Shaping a helical minibinder against a Nitrospiria acyloxyacyl hydrolase

The target was a protein from Nitrospiria annotated as an acyloxyacyl hydrolase, possibly just one domain of it. The site lay across several neighbouring strands and their loops, where hydrophobic and aromatic side chains mix with polar and charged ones. All structures and outcomes here were computed, and none was tested in the lab.

Target sequence: MMVFQGPGHTKEIELISIGTRVGINSETLGIPPTEKEDFEQYDVFAVIGLPWSWEFPSGWEIRWRLNATAGALRAAGDTGFITELSPGLSFTKPSWNLTFDLGGGWAYLSDYKFGKQDIGGPFQIIGHGGLTYHLPWHVSIGWRFHHMSDATIYGTDNRGVDLHMLELSYRF

Starting binder, 65 residues long: MSEEERERRERRREDYRRAIEIAREFKDFDLELMEESGVDEEAREAVRRGAERFIAALEIKARGQ

In silico complex, binder last:
């Protein structure tokens, strides 16, 4: 039903939001960890709306989006640059002031060895899901689960990184 | 190019200009938060460089409108 739609529309490519993220791995939060080090990530991001969207009688809107980020990933006293690019889908219920989103894509790392943890190499696969609450004044806050791994591209014994992120953004 | 298309392009260019300004504000916010939290200078410099590369990409995007 969502391929050629009565409720769907082709929109202009547009900048949806700009923001910042701070993330820490699950061990830092006390959740059972699989990482060998305590990771932190600090970045800025942009969300670009892609043309394909659908609006439903229930009030839900679904839209393709492209997420781009740049910042730093650190652990064990080492710090590297990270940049990410991930297409994804957003699910917005305006009357609830909420957006859910899911995405996946790629990351590039300037450094991929952090103390006891070897992530494997500079190119990584990411997958993530987030919940964003929309406040007045074009401001949004959010929570994101973010998974990064090499999907065995660089060998069999590398451990990926799972982050829980807090987000602050401005909506255009 | 139609007048309507020109107006949309000008709006997108202005949105990217605002995005650059806001991204700089978020960069400064992150760096301040990190400093107040005791994050070392090497890590703060990495975040600065990452954010500045991101802003440079926005500047390219803005000029391409």
């Amino acid at each position: 039903m969502m391929v050629f739609q009565g409720p769907g529309h082709t929109k202009e490519i547009e900048l949806i939001s700009i923001g910042t993220r701070v993330g820490i791995n699950s061990e830092t939060l006390g959740i059972p960890p699989t990482e060998k080090e305590d990771f932190e990530q600090y970045d800025v991001f942009a969300v670009i709306g892609l043309p394909w969207s659908w609006e439903f009688p229930s009030g839900w809107e679904i839209r393709w989006r492209l997420n781009a980020t740049a910042g730093a990933l650190r652990a064990a006293g080492d710090t590297g640059f990270i940049t990410e690019l991930s297409p994804g889908l957003s699910f917005t219920k305006p009357s609830w002031n909420l957006t859910f989103d899911l995405g996946g894509g790629w990351a590039y790392l300037s450094d991929y060895k952090f103390g006891k943890q070897d992530i494997g190499g500079p190119f990584q696969i990411i997958g993530h899901g987030g919940l964003t609450y929309h406040l007045p004044w074009h401001v949004s806050i959010g929570w994101r689960f973010h998974h990064m791994s090499d999907a065995t591209i660089y060998g069999t014994d590398n451990r990926g990184v799972d982050l829980h992120m807090l987000e602050l953004s401005y909506r255009f | 190019m139609s007048e309507e298309e020109r107006e949309r392009r000008e709006r997108r260019r202005e949105d990217y200009r605002r995005a650059i300004e806001i991204a700089r504000e978020f960069k400064d916010f992150d760096l301040e938060l990190m400093e107040e939290s005791g994050v070392d200078e090497e890590a703060r410099e990495a975040v600065r460089r990452g954010a500045e590369r991101f802003i440079a990409a926005l500047e390219i995007k803005a000029r391409g409108q």

The binder met this surface with two helices and the loop between them. Each candidate was made from the best design so far, called the parent sequence, and compared with it. Substitutions always refer to the binder.

The first candidate, D15R+Y16F+A43L+F54H, was predicted to bind far more weakly. In the first helix, Asp15 and Tyr16 had touched the target's Phe172 and Leu15. In the second, Ala43 had met target Thr79, and Phe54 had covered a patch including Val44 and Ala70. No reliable pose emerged. Polar histidine may have suited that patch poorly, but the blame could not be divided.

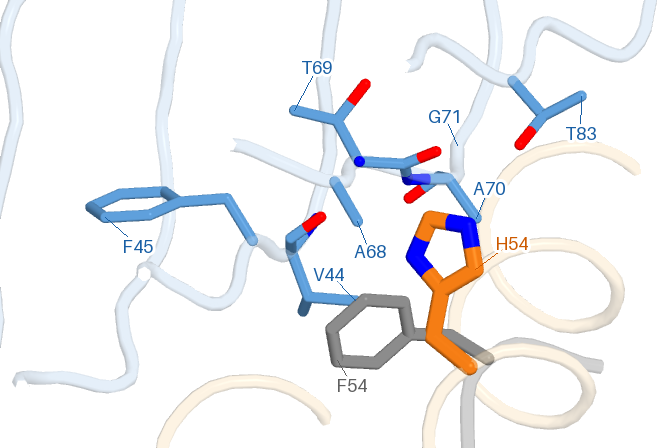
F54H overlaid on the parent pose near Val44, Thr69 and Ala70, with the old side chain gray, the new one orange and target residues blue. These views use one predicted model apiece and draw its polar contacts as dashes; the text follows the consensus of the predictions, so the two can differ.

A19W also weakened predicted binding sharply. Ala19, in the first helix, had rested against the target's Phe172, and the variant found no dependable placement. The spot probably had too little room for tryptophan.

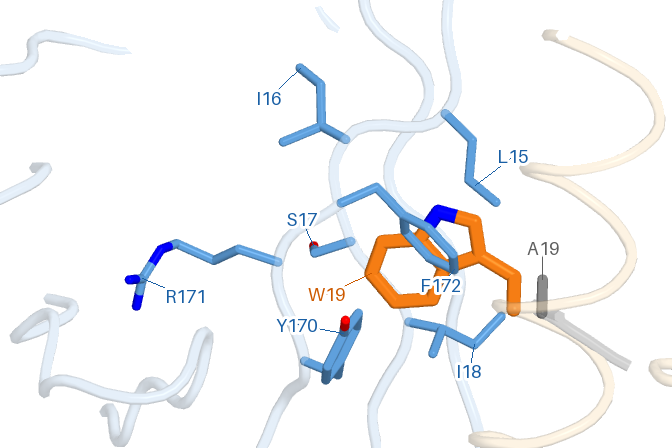
A19W overlaid on the parent pose near target Leu15, Ile18 and Phe172.

With R8K+I22V+F26W+A46L, the modelled interaction got much weaker. Along the first helix, Arg8 had formed a salt bridge with target Glu12, Ile22 had touched Ile18 and Tyr170, and Phe26 had lain across Ile18, Gly19, Thr20, Leu168 and Ser169. Ala46 had only grazed the target. Enlarging the closely surrounded Phe26 could have caused crowding, though the uncertain pose left this open.

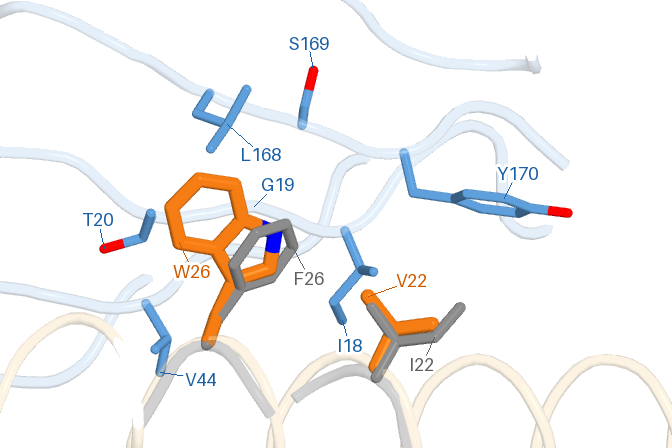
F26W and I22V overlaid on the parent pose near target Ile18, Gly19, Leu168 and Tyr170.

R8L+R18K+A23E+F54Y came out far behind in the prediction, with no settled pose. It removed the charge that paired with target Glu12 and altered Arg18, which had leaned on Phe172. It also put a carboxylate and a hydroxyl where Ala23 and Phe54 had met the target's Ile18. Burying polar groups is costly, which may have contributed.

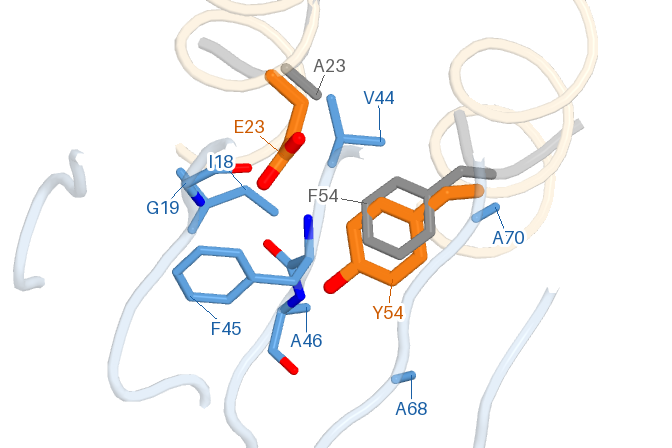
F54Y and A23E overlaid on the parent pose near target Ile18, Val44 and Ala70.

On its own, I22E was predicted to weaken binding greatly. Ile22 had nestled against the target's Ile18 and Tyr170, and with glutamate the binder could not be placed reliably. A charge was probably a poor match for those greasy neighbours.

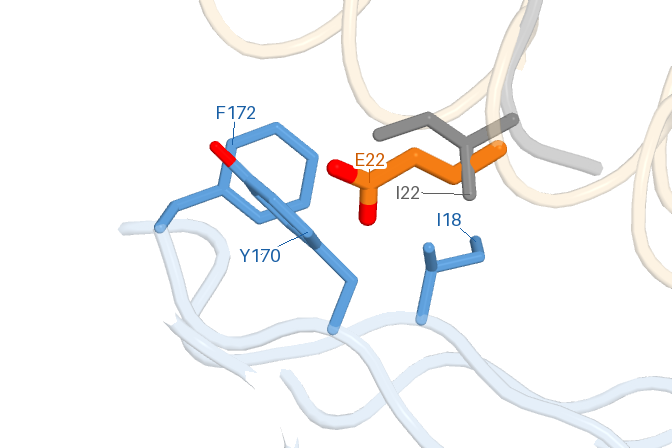
I22E overlaid on the parent pose near target Ile18, Tyr170 and Phe172.

A19N fell far behind in the prediction too, leaving no clear binding mode. Asparagine is much smaller than tryptophan, but still larger and more polar than alanine. Together, the two results suggested a tight, nonpolar space beside the target's Phe172.

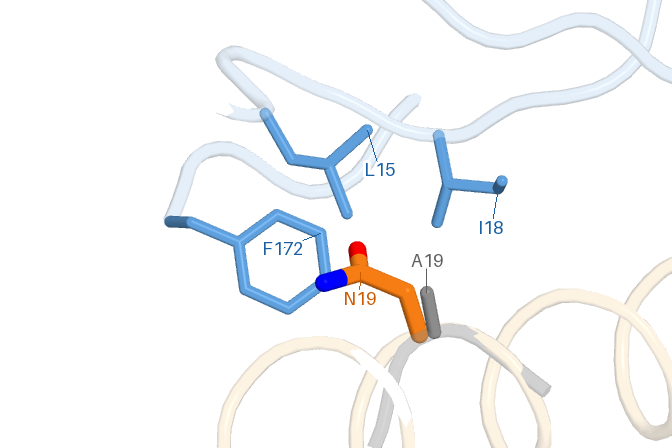
A19N overlaid on the parent pose near target Leu15, Ile18 and Phe172.

The candidate D30S was predicted to bind much more weakly. Asp30, in the first helix, had hydrogen bonded to the target's Thr20. Serine can form such bonds too, but may have been too short to reach, and the pose became uncertain.

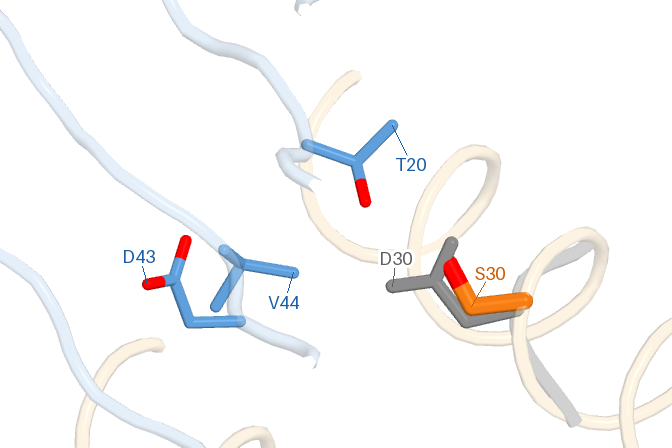
D30S overlaid on the parent pose near target Thr20, Asp43 and Val44.

R12M+E42L+A43I+F54L left the modelled interaction far weaker. Arg12 had barely reached the target, and Glu42 had made no lasting contact. The other substitutions added bulk beside target Thr79 and removed the ring over Val44. Adding hydrophobic residues was not enough here, and without a trustworthy pose the cause stayed unclear.

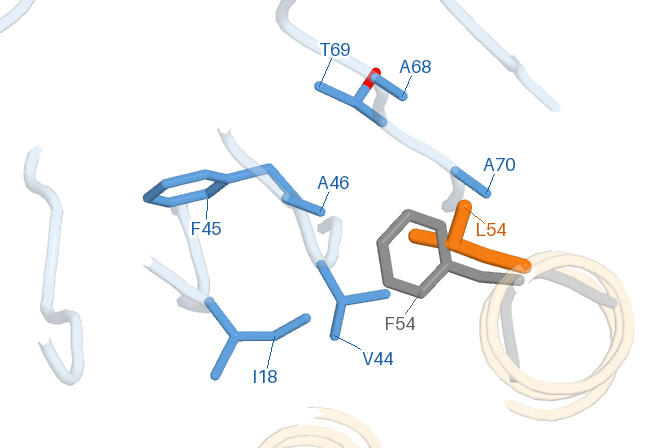
F54L overlaid on the parent pose near target Ile18, Val44 and Ala70.

A43F came out behind in the prediction, though less drastically. Ala43 had sat against the target's Thr79, and the variant lacked a convincing pose. Leucine and isoleucine had also appeared here in losing candidates, consistent with limited space.

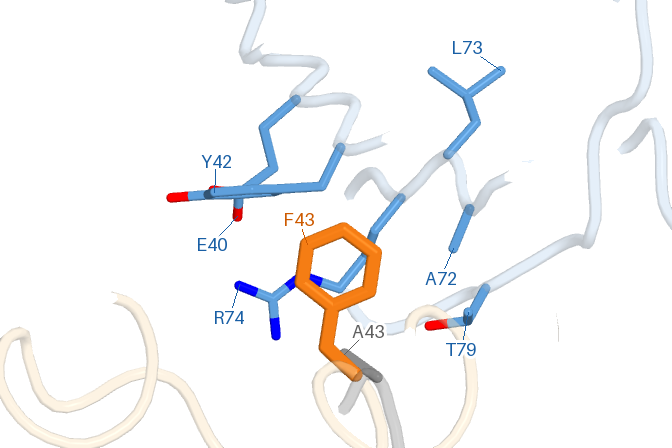
A43F with target Tyr42, Arg74 and Thr79.

F26T was predicted to weaken binding severely. Threonine presumably could not span the surface from target Ile18 to Leu168 as the flat ring had, and no stable placement was found.

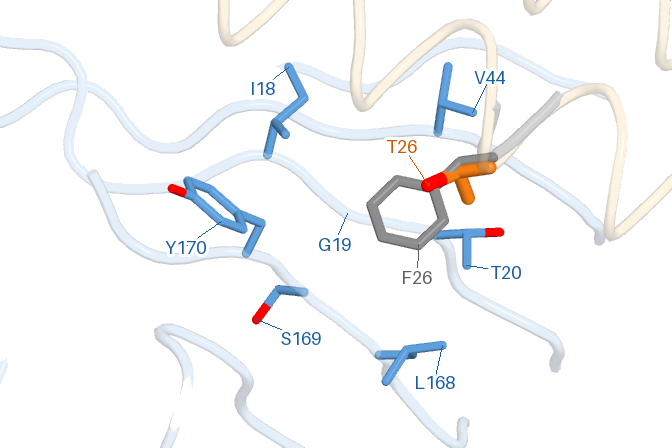
F26T overlaid on the parent pose near target Ile18, Gly19, Thr20 and Leu168.

For F54A, the modelled interaction again got much weaker, and the pose was unreliable. Trimming the side chain to a methyl group probably left the patch around the target's Val44, Thr69 and Ala70 uncovered.

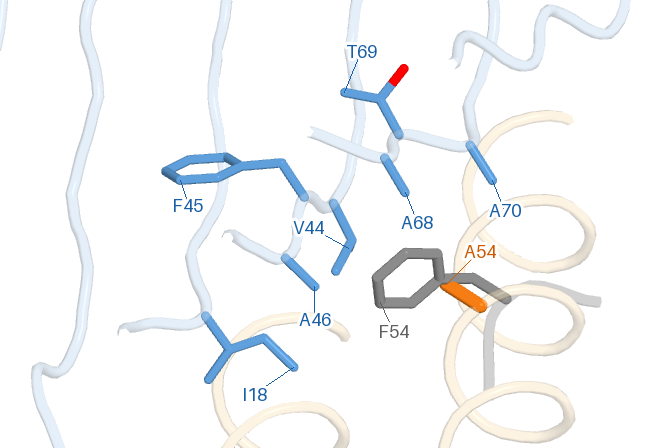
F54A with target Val44, Thr69 and Ala70.

V47F was predicted to strengthen binding greatly and became the new parent sequence. Val47, in the second helix, had touched the target's Ala72, and phenylalanine kept that contact while extending over Gly71. Glycine has no side chain, so it likely left a hollow that the ring could fill.

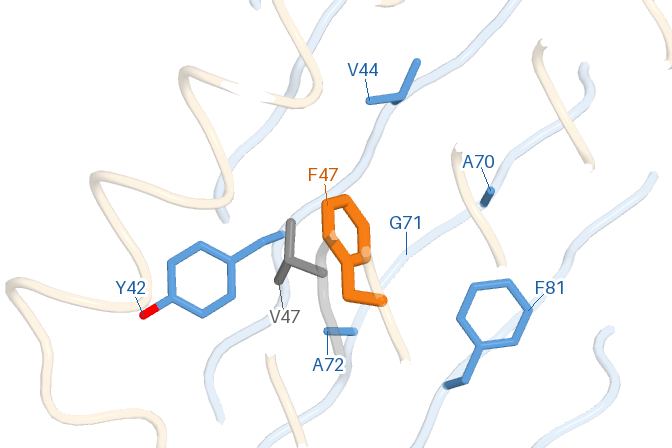
V47F with target Tyr42, Gly71 and Ala72.

Made on this new parent, F54Q was predicted to bind far more weakly. The contacts Phe54 had made around target Val44 and Ala70 gave way to an uncertain pose. Glutamine has length, but its polar amide probably suited this largely nonpolar patch badly.

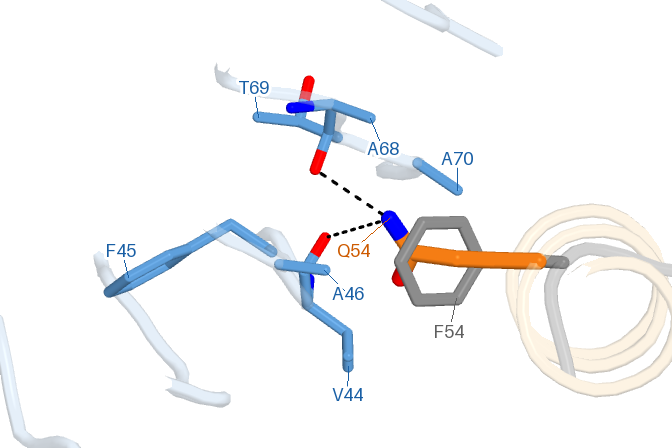
F54Q with target Val44, Ala46 and Ala70.

G38T came out behind in the prediction. The backbone of Gly38, in the binder's loop, had hydrogen bonded to the target's Arg74, whereas threonine made no steady contact. Binder Asp40 gained a salt bridge to Arg74, but Val39 lost touch with it and Leu33 left target Tyr42. Glycine may have allowed a turn that branched threonine could not adopt.

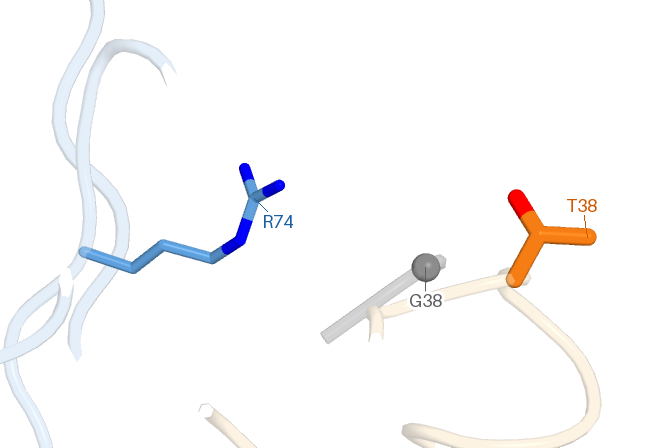
G38T with target Arg74.

D15K was predicted to bind more tightly and was carried forward. Asp15 had only rested on the target's Phe172. Lysine kept that contact, formed a salt bridge with target Glu14, and both touched Leu15 and hydrogen bonded to its backbone. Swapping a negative charge for a positive one beside a glutamate plausibly outweighed the lost bridge between binder Arg8 and target Glu12. The earlier arginine here had come with other substitutions, so it was no clean test of charge.

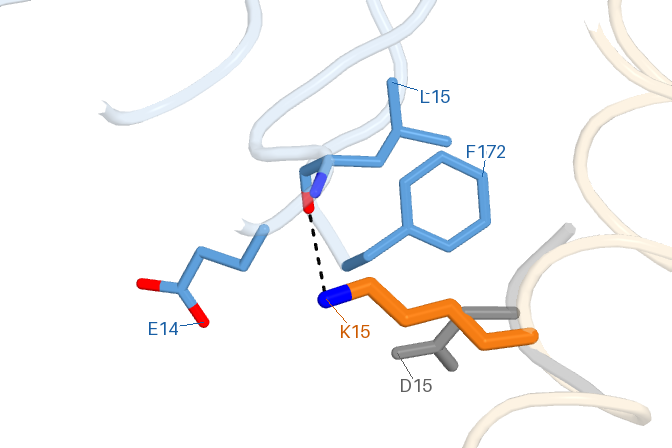
D15K with target Glu14, Leu15 and Phe172.

I22V+S37R+R53L+F54I came out ahead in the prediction and became the parent sequence. Val22 held on to the target's Ile18 and Tyr170 but left Phe172. Arg37 gave up serine's hydrogen bonds to target Tyr42 and Arg74, and Leu53 brushed Phe81 where arginine had made no lasting contact. Ile54 covered a smaller patch, on target Val44, Thr69 and Ala70. Elsewhere, binder Asp40 paired with Arg74 and Glu42 reached Thr79. These mixed changes did not clearly explain the gain or single out a substitution, but they showed that position 54 need not be aromatic in this setting.

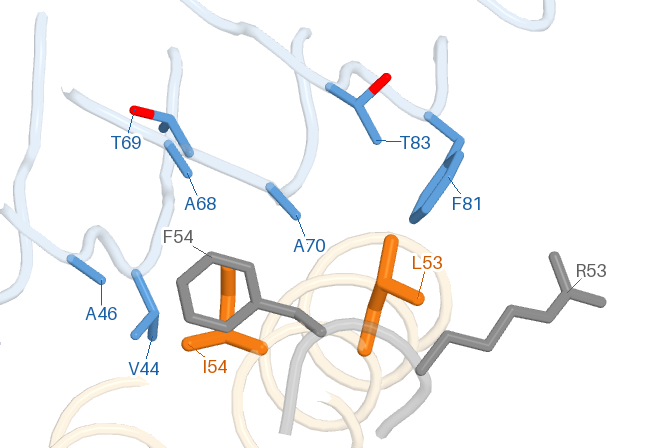
F54I and R53L with target Val44, Thr69, Ala70 and Phe81.

R18K+A19L+F47M+L58R was predicted to weaken binding greatly and gave no reliable pose. Arg18 and Ala19 had rested on target Phe172, Phe47 had by then settled on Tyr42, Asp43 and Val44, and Leu58 had touched Ile18. Crowding at position 19, losing the ring or putting a charge beside Ile18 could each have hurt.

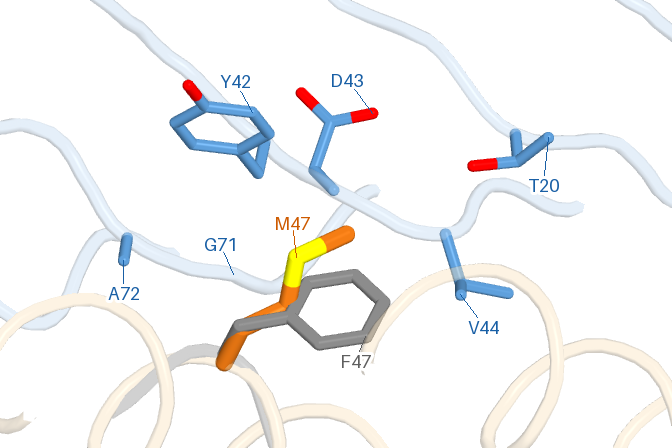
F47M overlaid on the parent pose near target Tyr42, Asp43 and Val44.

The best design overall therefore carried D15K+I22V+S37R+V47F+R53L+F54I. It was predicted to bind far more tightly than the start, with a confidently modelled interface.

Final sequence: MSEEERERRERRREKYRRAIEVAREFKDFDLELMEERGVDEEAREAFRRGAELIIAALEIKARGQ

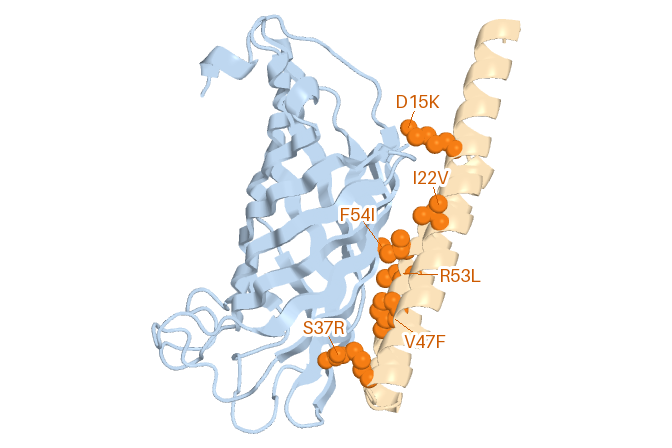
The final complex, with the target pale blue, the binder pale orange and side chains that differ from the start as orange spheres.

The predictions favored a hydrophobic core of contacts with well-placed polar partners around it. On the binder, that meant phenylalanine at 26 over target Ile18 and Gly19, phenylalanine at 47 near Tyr42 and Val44, and sizeable nonpolar side chains at 22 and 54, against Tyr170 and Ala70 respectively. They also favored lysine at 15 facing target Glu14, aspartate at 30 reaching Thr20, and glycine at 38 in the loop near Arg74. The things to avoid were larger side chains in place of Ala19 and Ala43, charged or polar groups at 22 and 54, and cutting positions 26, 30 or 54 down to small residues.